Interviewer: The target is a bacterial nucleotidyltransferase domain-containing protein: MVDATVMSAIRAYLDQVREAGIHVSRAVLFGSHARGQGGPDSDIDLVVIAPEFDPRPDRELVRRLWRVRATSDSRIEPIAAGVRQWEREDGSALLELARREGVEVG

The starting minibinder is: SSIERLVRALERRDKRKPLEDFDYEYLLFRIEFDMEEAEAELEEADDDDDTTARLTRRLRKLRSMYRLVERAYERAKRRRRRQ

Folding the sequences together gives this model.
């Protein structure tokens, strides 16, 4: 069960990411908040899936994800993933953890 | 720190599913970003000895983690070349 305030924070963050020019198609919350075990100081581990990150996330775009959190919710720990990258299940331990344990949001 | 938790979570999985290039590159970027932020904060710190000591400790930990992840990545690349 994901806390409603965490979901609201994620949605606000994703709106700001979209305003910054990244076409977010999906987002996946994982970690303690996805399991309903996050506290108020727990990080919000979030995969942000967008076509601009294919075939690999450009460094400038990844920095943009990180800058947006400063004006939304600094607990958010974004991971940039491409749409095709997410769908191919490319063997990344980090993305596989998110696929296995994550909750789609957004 | 979320970096420390993610590194530990990924390390626990290393025994069954090794990290890929994406995982290492994410971790190195994240640690580098935090080092840059901490360095900038330290350069702009006033005469607050507690803040300076905290940032110095944080930078030391971040540098140690960076080297650990960097060495793990180099080992993974060497393993692929042997196979």
């Amino acid at each position: 069960m994901v806390d409603a305030t965490v979901m609201s924070a994620i949605r606000a963050y994703l709106d700001q990411v979209r305003e910054a020019g990244i076409h977010v198609s999906r987002a996946v919350l994982f970690g303690s908040h996805a399991r309903g075990q996050g506290g108020p100081d727990s990080d919000i581990d979030l995969v942000v899936i967008a076509p601009e990150f294919d075939p690999r996330p450009d460094r400038e775009l990844v920095r943009r994800l990180w800058r947006v959190r400063a004006t939304s919710d600094s607990r958010i720990e974004p991971i940039a993933a491409g749409v095709r990258q997410w769908e191919r299940e490319d063997g990344s331990a980090l993305l596989e953890l998110a696929r296995r344990e994550g909750v789609e949001v957004g | 720190s979320s970096i420390e938790r993610l590194v530990r979570a990924l390390e626990r999985r290393d025994k069954r599913k090794p990290l890929e290039d994406f995982d290492y590159e994410y971790l190195l970027f994240r640690i580098e970003f935090d080092m840059e932020e901490a360095e900038a904060e330290l350069e702009e710190a006033d005469d607050d000895d507690d803040t300076t000591a905290r940032l110095t400790r944080r930078l030391r930990k971040l540098r140690s983690m960076y080297r650990l992840v960097e060495r793990a990545y180099e080992r993974a690349k060497r393993r692929r070349r042997r196979q």

Designer: Every structure and binding outcome here is computed, and none is measured.

Interviewer: What's the verdict on D23L with F29R?

Designer: Unfavourable, with much weaker predicted binding. In the starting design, our running best, Asp23 hydrogen-bonds to target Ser92 and the backbone of Ala93 and Leu94, while binder Phe29 rests against target Val62, Arg63 and Trp66. Leucine's side chain cannot make those bonds, and arginine brings positive charge near target Arg63. No reliable complex emerges, and either change could be responsible.

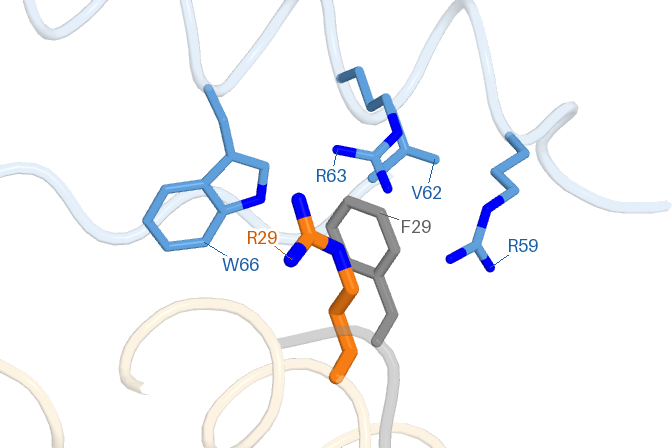
F29R laid onto the earlier design's pose near target Val62, Arg63 and Trp66, with the old side chain gray, the new orange and target residues blue. These views use one predicted model apiece and draw its polar contacts as dashes; only those that persist from model to model count as bonds in the text.

Interviewer: Does D23S with E32Y tend to improve or spoil binding?

Designer: It spoils it badly in the prediction, leaving no trustworthy pose. Serine can hydrogen-bond but lacks aspartate's reach and charge, and tyrosine cannot replace binder Glu32's salt bridge with target Arg59.

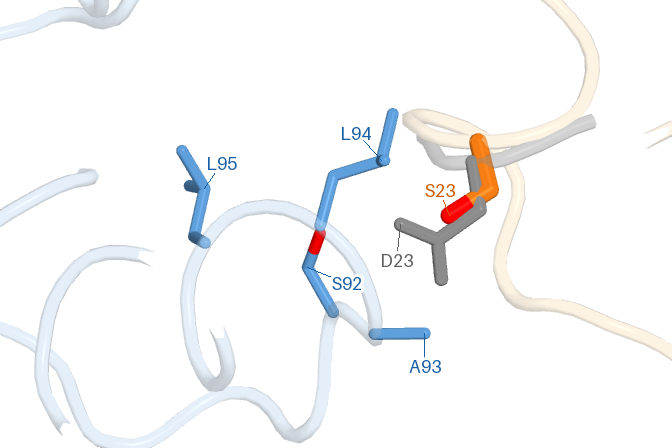
D23S beside target Ser92, Ala93 and Leu94.

Interviewer: Is the variant with R13Q and D23L a stronger binder?

Designer: No, it's predicted to be far weaker, with uncertain placement. Removing binder Arg13's charge should ease repulsion from target Arg100, but any benefit apparently cannot offset losing Asp23's hydrogen bonds.

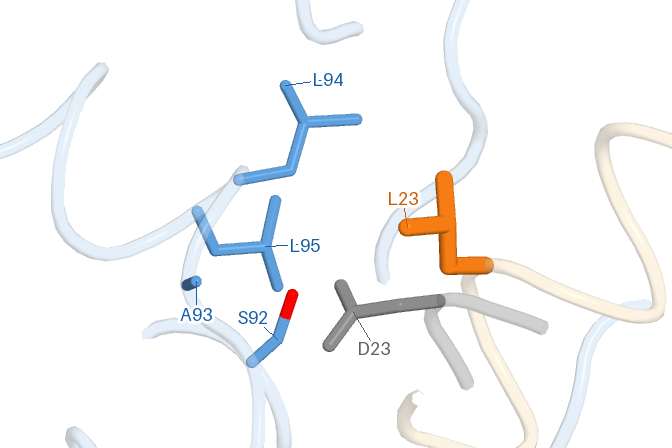
D23L beside target Ser92, Ala93 and Leu94.

Interviewer: How do D23E and Y26H fare?

Designer: Unfavourably: modelled binding falls sharply, and no dependable pose remains. Glutamate keeps the charge, but its extra carbon may misalign the hydrogen bonds. Histidine is also smaller and more polar than binder Tyr26, which covers the target's hydrophobic Ile79 and Leu94.

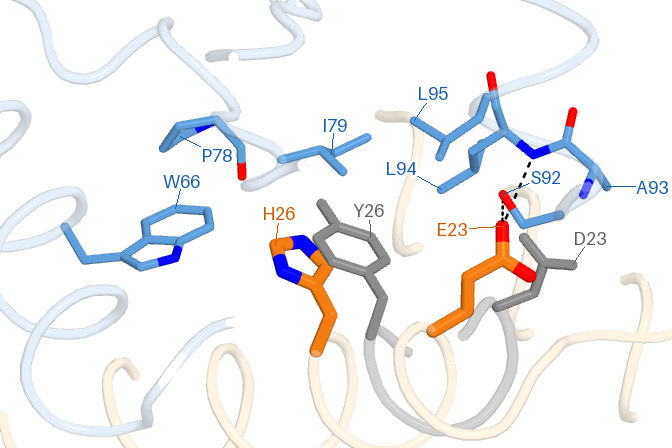
D23E and Y26H with target Ile79, Ser92, Ala93 and Leu94.

Interviewer: Would E20F with R30Q help or hurt?

Designer: Neither, by prediction. Binder Phe20 lies against target Gly91 and Ser92, as glutamate does. Binder Gln30 still touches target Trp66 and trades arginine's salt bridge with Glu77 for a hydrogen bond. Largely preserved contacts may explain the tie, and the running best stays.

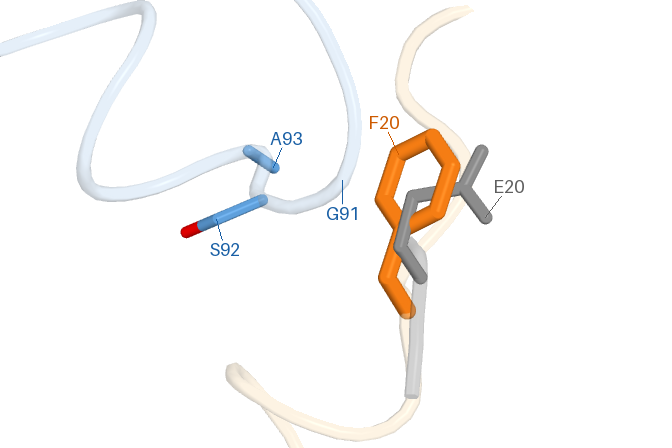
E20F beside target Gly91, Ser92 and Ala93.

Interviewer: Does L6V with F33Y bind more strongly?

Designer: No, it's expected to bind about as well. Binder position 6, in the first helix, only grazes target Leu94 with either side chain. At 33, in the second helix, tyrosine meets target Trp66 as phenylalanine does.

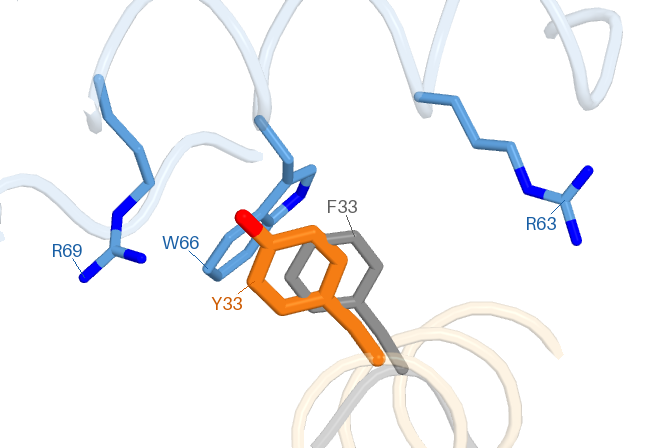
F33Y near target Arg63, Trp66 and Arg69.

Interviewer: What's the verdict on F22L with E32Q?

Designer: Unfavourable, with a large predicted loss and no credible pose. Binder Phe22 sits among target Pro57, Ile79, Gln85, Ser92 and Leu95, a space leucine may fill poorly. Glutamine at 32 also gives up the salt bridge with target Arg59.

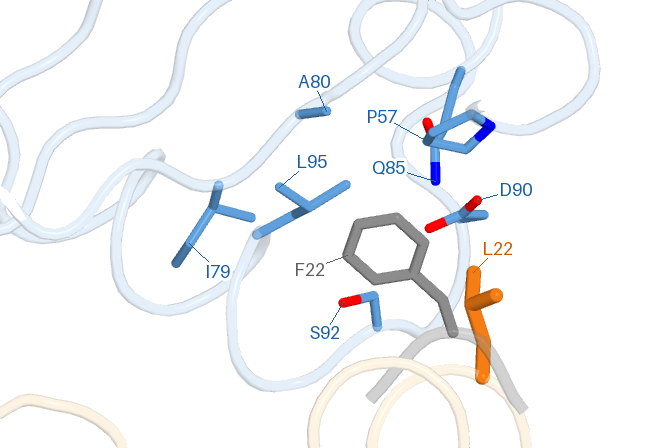
F22L among target Pro57, Ile79, Gln85 and Leu95.

Interviewer: Does D23I with E32D improve or spoil things?

Designer: It spoils modelled binding severely, and the arrangement becomes uncertain. Isoleucine offers no polar group to the target's Ser92 or neighbouring backbone. Aspartate at binder position 32 keeps its charge, though with less reach toward target Arg59.

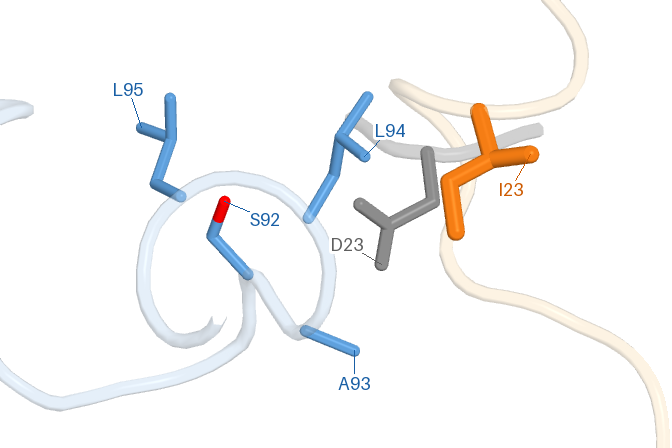
D23I beside target Ser92, Ala93 and Leu94.

Interviewer: Is S2N with F22Y stronger?

Designer: No, about equal in the prediction. Binder Tyr22 keeps phenylalanine's contacts and adds a hydrogen bond to target Ala80's backbone. Binder Asn2 touches target Leu94 but loses serine's hydrogen bonds to Asp43 and Glu77. A gain and a loss may cancel, and neither substitution is kept.

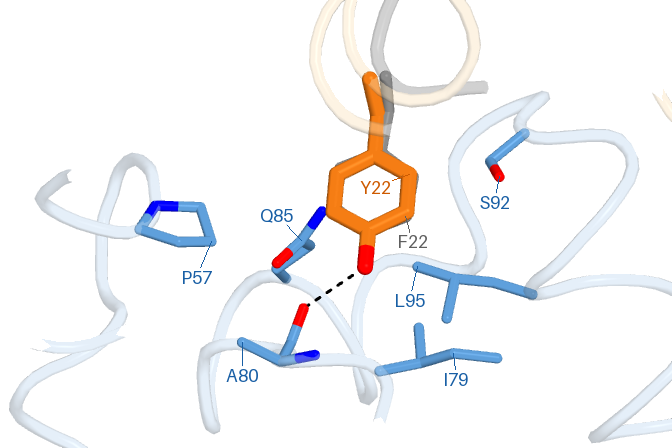
F22Y with target Pro57, Ala80, Gln85 and Leu95.

Interviewer: What comes of K17A with F22L?

Designer: Weaker predicted binding. Alanine removes the salt bridge from binder Lys17, in a loop, to target Glu96. Binder Leu22 only brushes target Arg56, Gln85 and Gly91. Both leucine candidates lose ground, suggesting this site prefers a ring, though each carries another change.

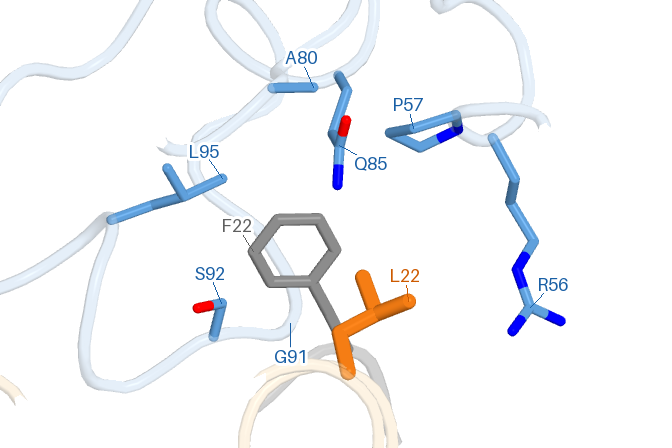
F22L near target Arg56, Gln85, Gly91 and Leu95.

Interviewer: Do D23Q and R30M help or harm binding?

Designer: They're predicted to harm it greatly, with no reliable placement. Glutamine is longer than binder Asp23 and uncharged, and methionine cannot pair with target Glu77. An earlier candidate tolerates a neutral residue at 30, so I suspect position 23 more.

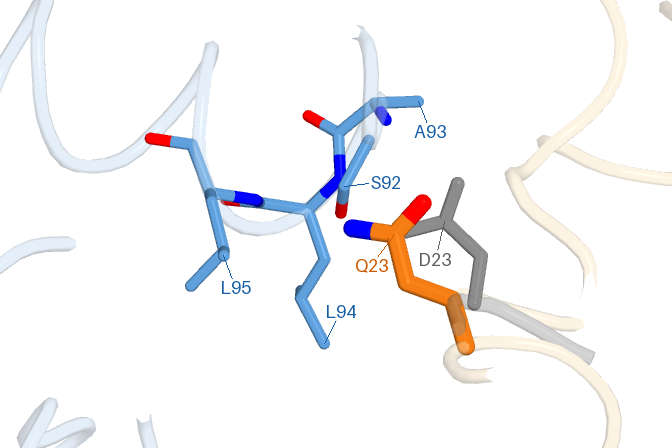
D23Q laid onto the earlier design's pose beside target Ser92, Ala93 and Leu94.

Interviewer: Is K17R with F33N a stronger binder?

Designer: Yes, stronger by prediction, and it becomes the running best. Binder Arg17 keeps the salt bridge to target Glu96, and Asn33 still touches target Trp66. The differences lie elsewhere: binder Arg13 now pairs with target Glu96, and binder Arg30 with target Asp43 and Asp45, although binder Glu36 loses target Arg63. Better overall charge pairing may explain the gain, but neither substitution can claim it alone.

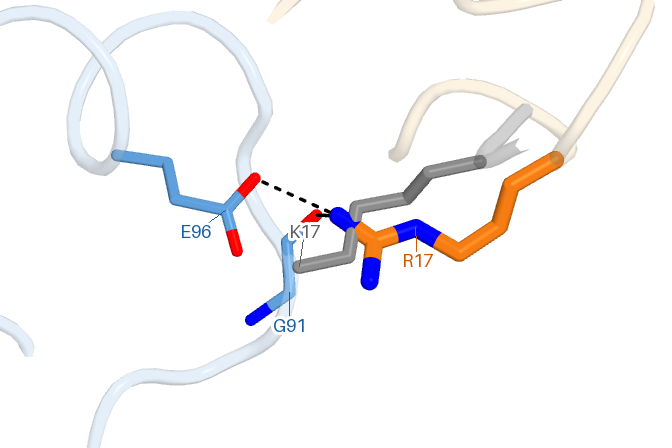
K17R near target Gly91 and Glu96, with the old binder laid onto the new pose.

Interviewer: What's the verdict on D23Y with Y26S?

Designer: Unfavourable: computed binding is far weaker, without a convincing pose. Tyrosine is probably too bulky for binder Asp23's place against the target backbone, while serine at 26 is too small to cover target Ile79 and Leu94.

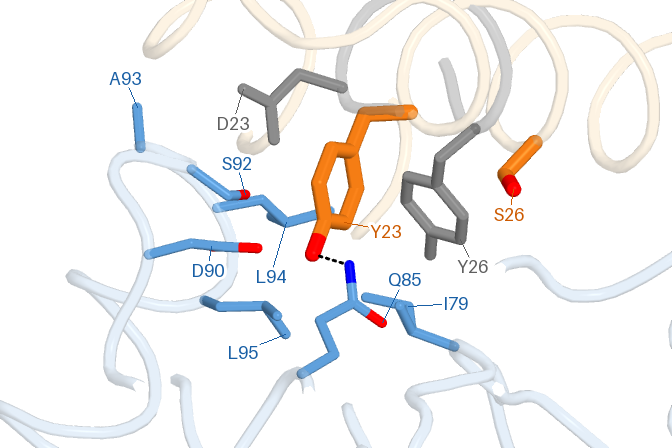
D23Y and Y26S with target Ile79, Ser92, Ala93 and Leu94.

Interviewer: Does S2A with R17N improve or spoil binding?

Designer: It tends to spoil it in the model. Binder Ala2 loses serine's hydrogen bond to target Asp43, instead touching Phe30 and bonding to Asp45 through its backbone. Binder Asn17 merely skims target Ala93. Binder Arg17's and Arg13's salt bridges to target Glu96 disappear, as does Arg30's to target Asp45. New contacts from binder Arg5 to target Leu97 and Glu101 apparently don't compensate.

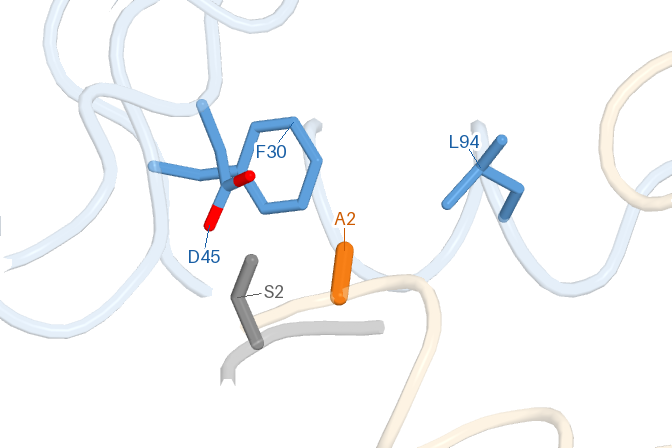
S2A near target Phe30, Asp45 and Leu94, with the old binder laid onto the new pose.

Interviewer: Does R13I with E20L bind more strongly?

Designer: Yes, it's predicted to, and both substitutions join the running best. Binder Ile13 gives up the salt bridge to target Glu96 but stays against Ala93. Binder Leu20 extends its contact from target Gly91 and Ser92 to Asp90, and binder Leu6 now meets target Phe30. Removing a negative charge near target Asp90 could help, but the phenylalanine candidate does that without gaining, so leucine's shape or Ile13 may matter.

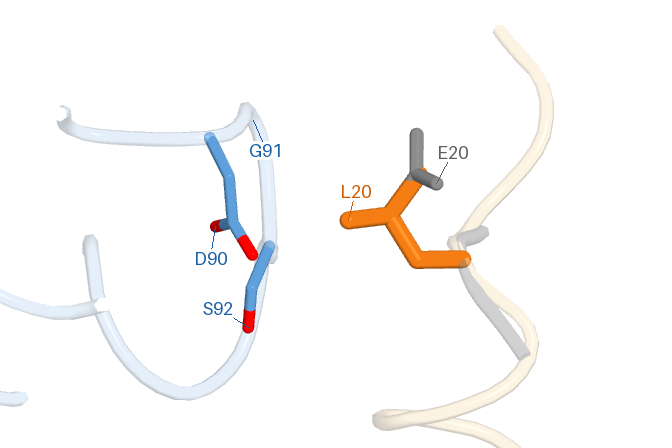
E20L beside target Asp90, Gly91 and Ser92.

Interviewer: How do L10R and D23Y fare?

Designer: Unfavourably, with much weaker expected binding and no dependable pose. Arginine puts a charge where binder Leu10 makes a nonpolar contact with target Ala93, and tyrosine again removes Asp23's compact hydrogen-bonding group.

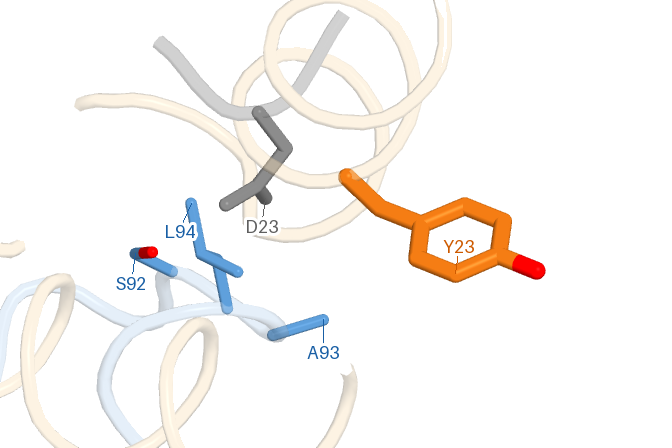
D23Y laid onto the earlier design's pose beside target Ser92, Ala93 and Leu94.

Interviewer: Would F29I with R30D help or hurt?

Designer: It's predicted to hurt badly, leaving the pose unresolved. Binder Arg30 pairs with target Asp43, Asp45 and Glu77, so aspartate there probably turns attraction into repulsion. Isoleucine also removes binder Phe29's ring from target Val62 and Trp66.

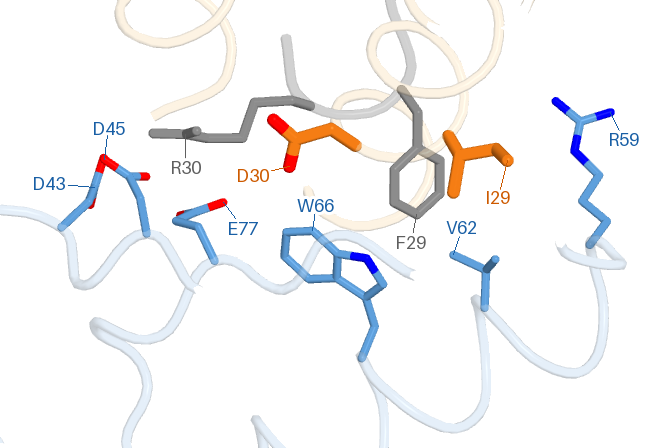
R30D and F29I with target Asp43, Asp45, Val62, Trp66 and Glu77.

Interviewer: Is A9Y with F22Y a stronger binder?

Designer: Yes, stronger in the prediction, making it the running best. Binder Ala9 hardly reaches target Leu97, whereas tyrosine lies against it and hydrogen-bonds to Arg100. Binder Tyr22 again bonds to target Ala80's backbone, gaining Pro57 and Ser92 while losing Ile79. Both tyrosines combine ring contact with a hydrogen bond, though their shares of the gain are unknown.

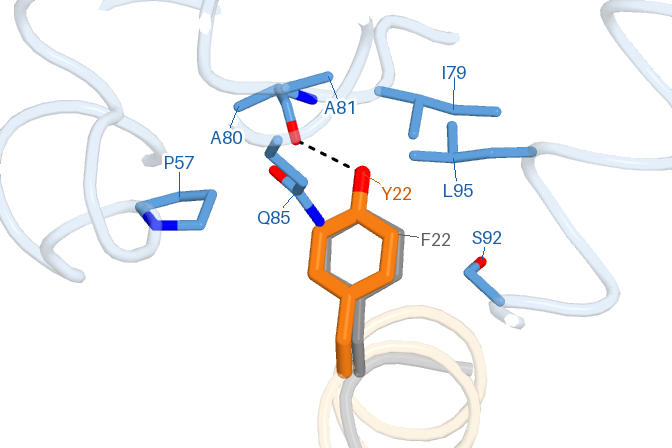
F22Y with target Pro57, Ala80, Gln85, Ser92 and Leu95.

Interviewer: What's the verdict on Y9F with N33D?

Designer: Unfavourable, with weaker modelled binding. Binder Phe9 still meets target Leu97 but loses the hydrogen bond to Arg100. Binder Asp33 stays against target Trp66 and gains a salt bridge to Arg69. The missing hydroxyl may outweigh that gain, or a charge beside tryptophan may be costly.

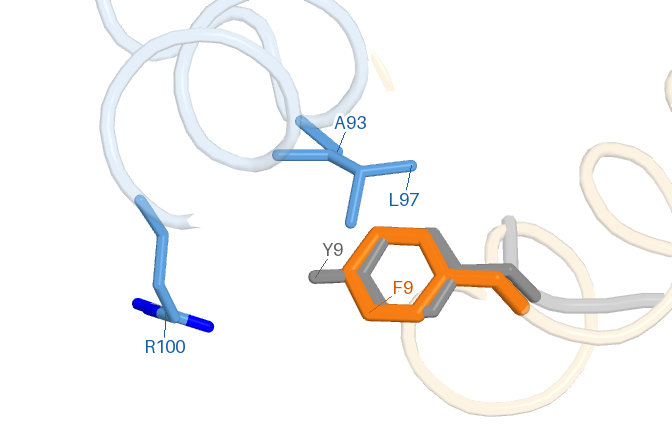
Y9F near target Ala93, Leu97 and Arg100.

Interviewer: Which design comes out best overall?

Designer: The one carrying A9Y, R13I, K17R, E20L, F22Y and F33N. It's predicted to bind far better than the start, with a confidently modelled interface: SSIERLVRYLERIDKRRPLLDYDYEYLLFRIENDMEEAEAELEEADDDDDTTARLTRRLRKLRSMYRLVERAYERAKRRRRRQ

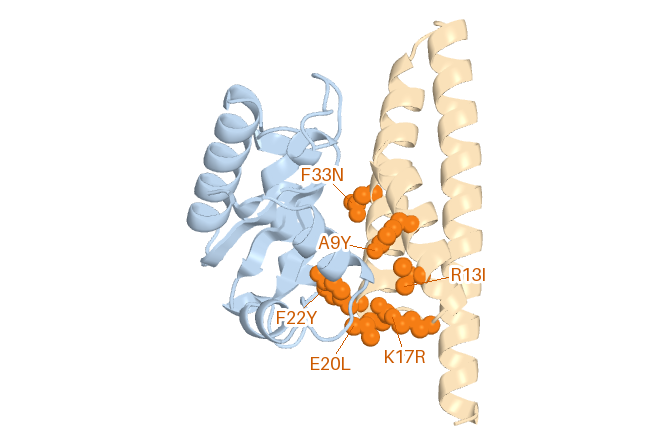
The whole final complex, with the target pale blue, the binder pale orange and side chains that differ from the start as orange spheres.

Interviewer: What does this target want from a binder?

Designer: Above all, the predictions favour aspartate at binder position 23, hydrogen-bonded to target Ser92 and the backbone of Ala93 and Leu94. Every candidate replacing it fares far worse, though always alongside another substitution.

Around it, they favour aromatic rings: binder Tyr22 by target Pro57, Ala80 and Leu95, Tyr26 over target Ile79 and Leu94, Phe29 against target Val62 and Trp66, and Tyr9 reaching target Leu97 and Arg100. Nonpolar side chains at binder positions 10, 13 and 20 cover the target's Asp90 to Ala93 stretch. Positive charge suits binder position 17, facing target Glu96, and position 30, facing target Asp43, Asp45 and Glu77. Position 33 needs no ring.

They argue against replacing Asp23, even with glutamate, shrinking the rings at 22, 26 or 29, putting a short neutral residue at 17, or placing an acid at 30.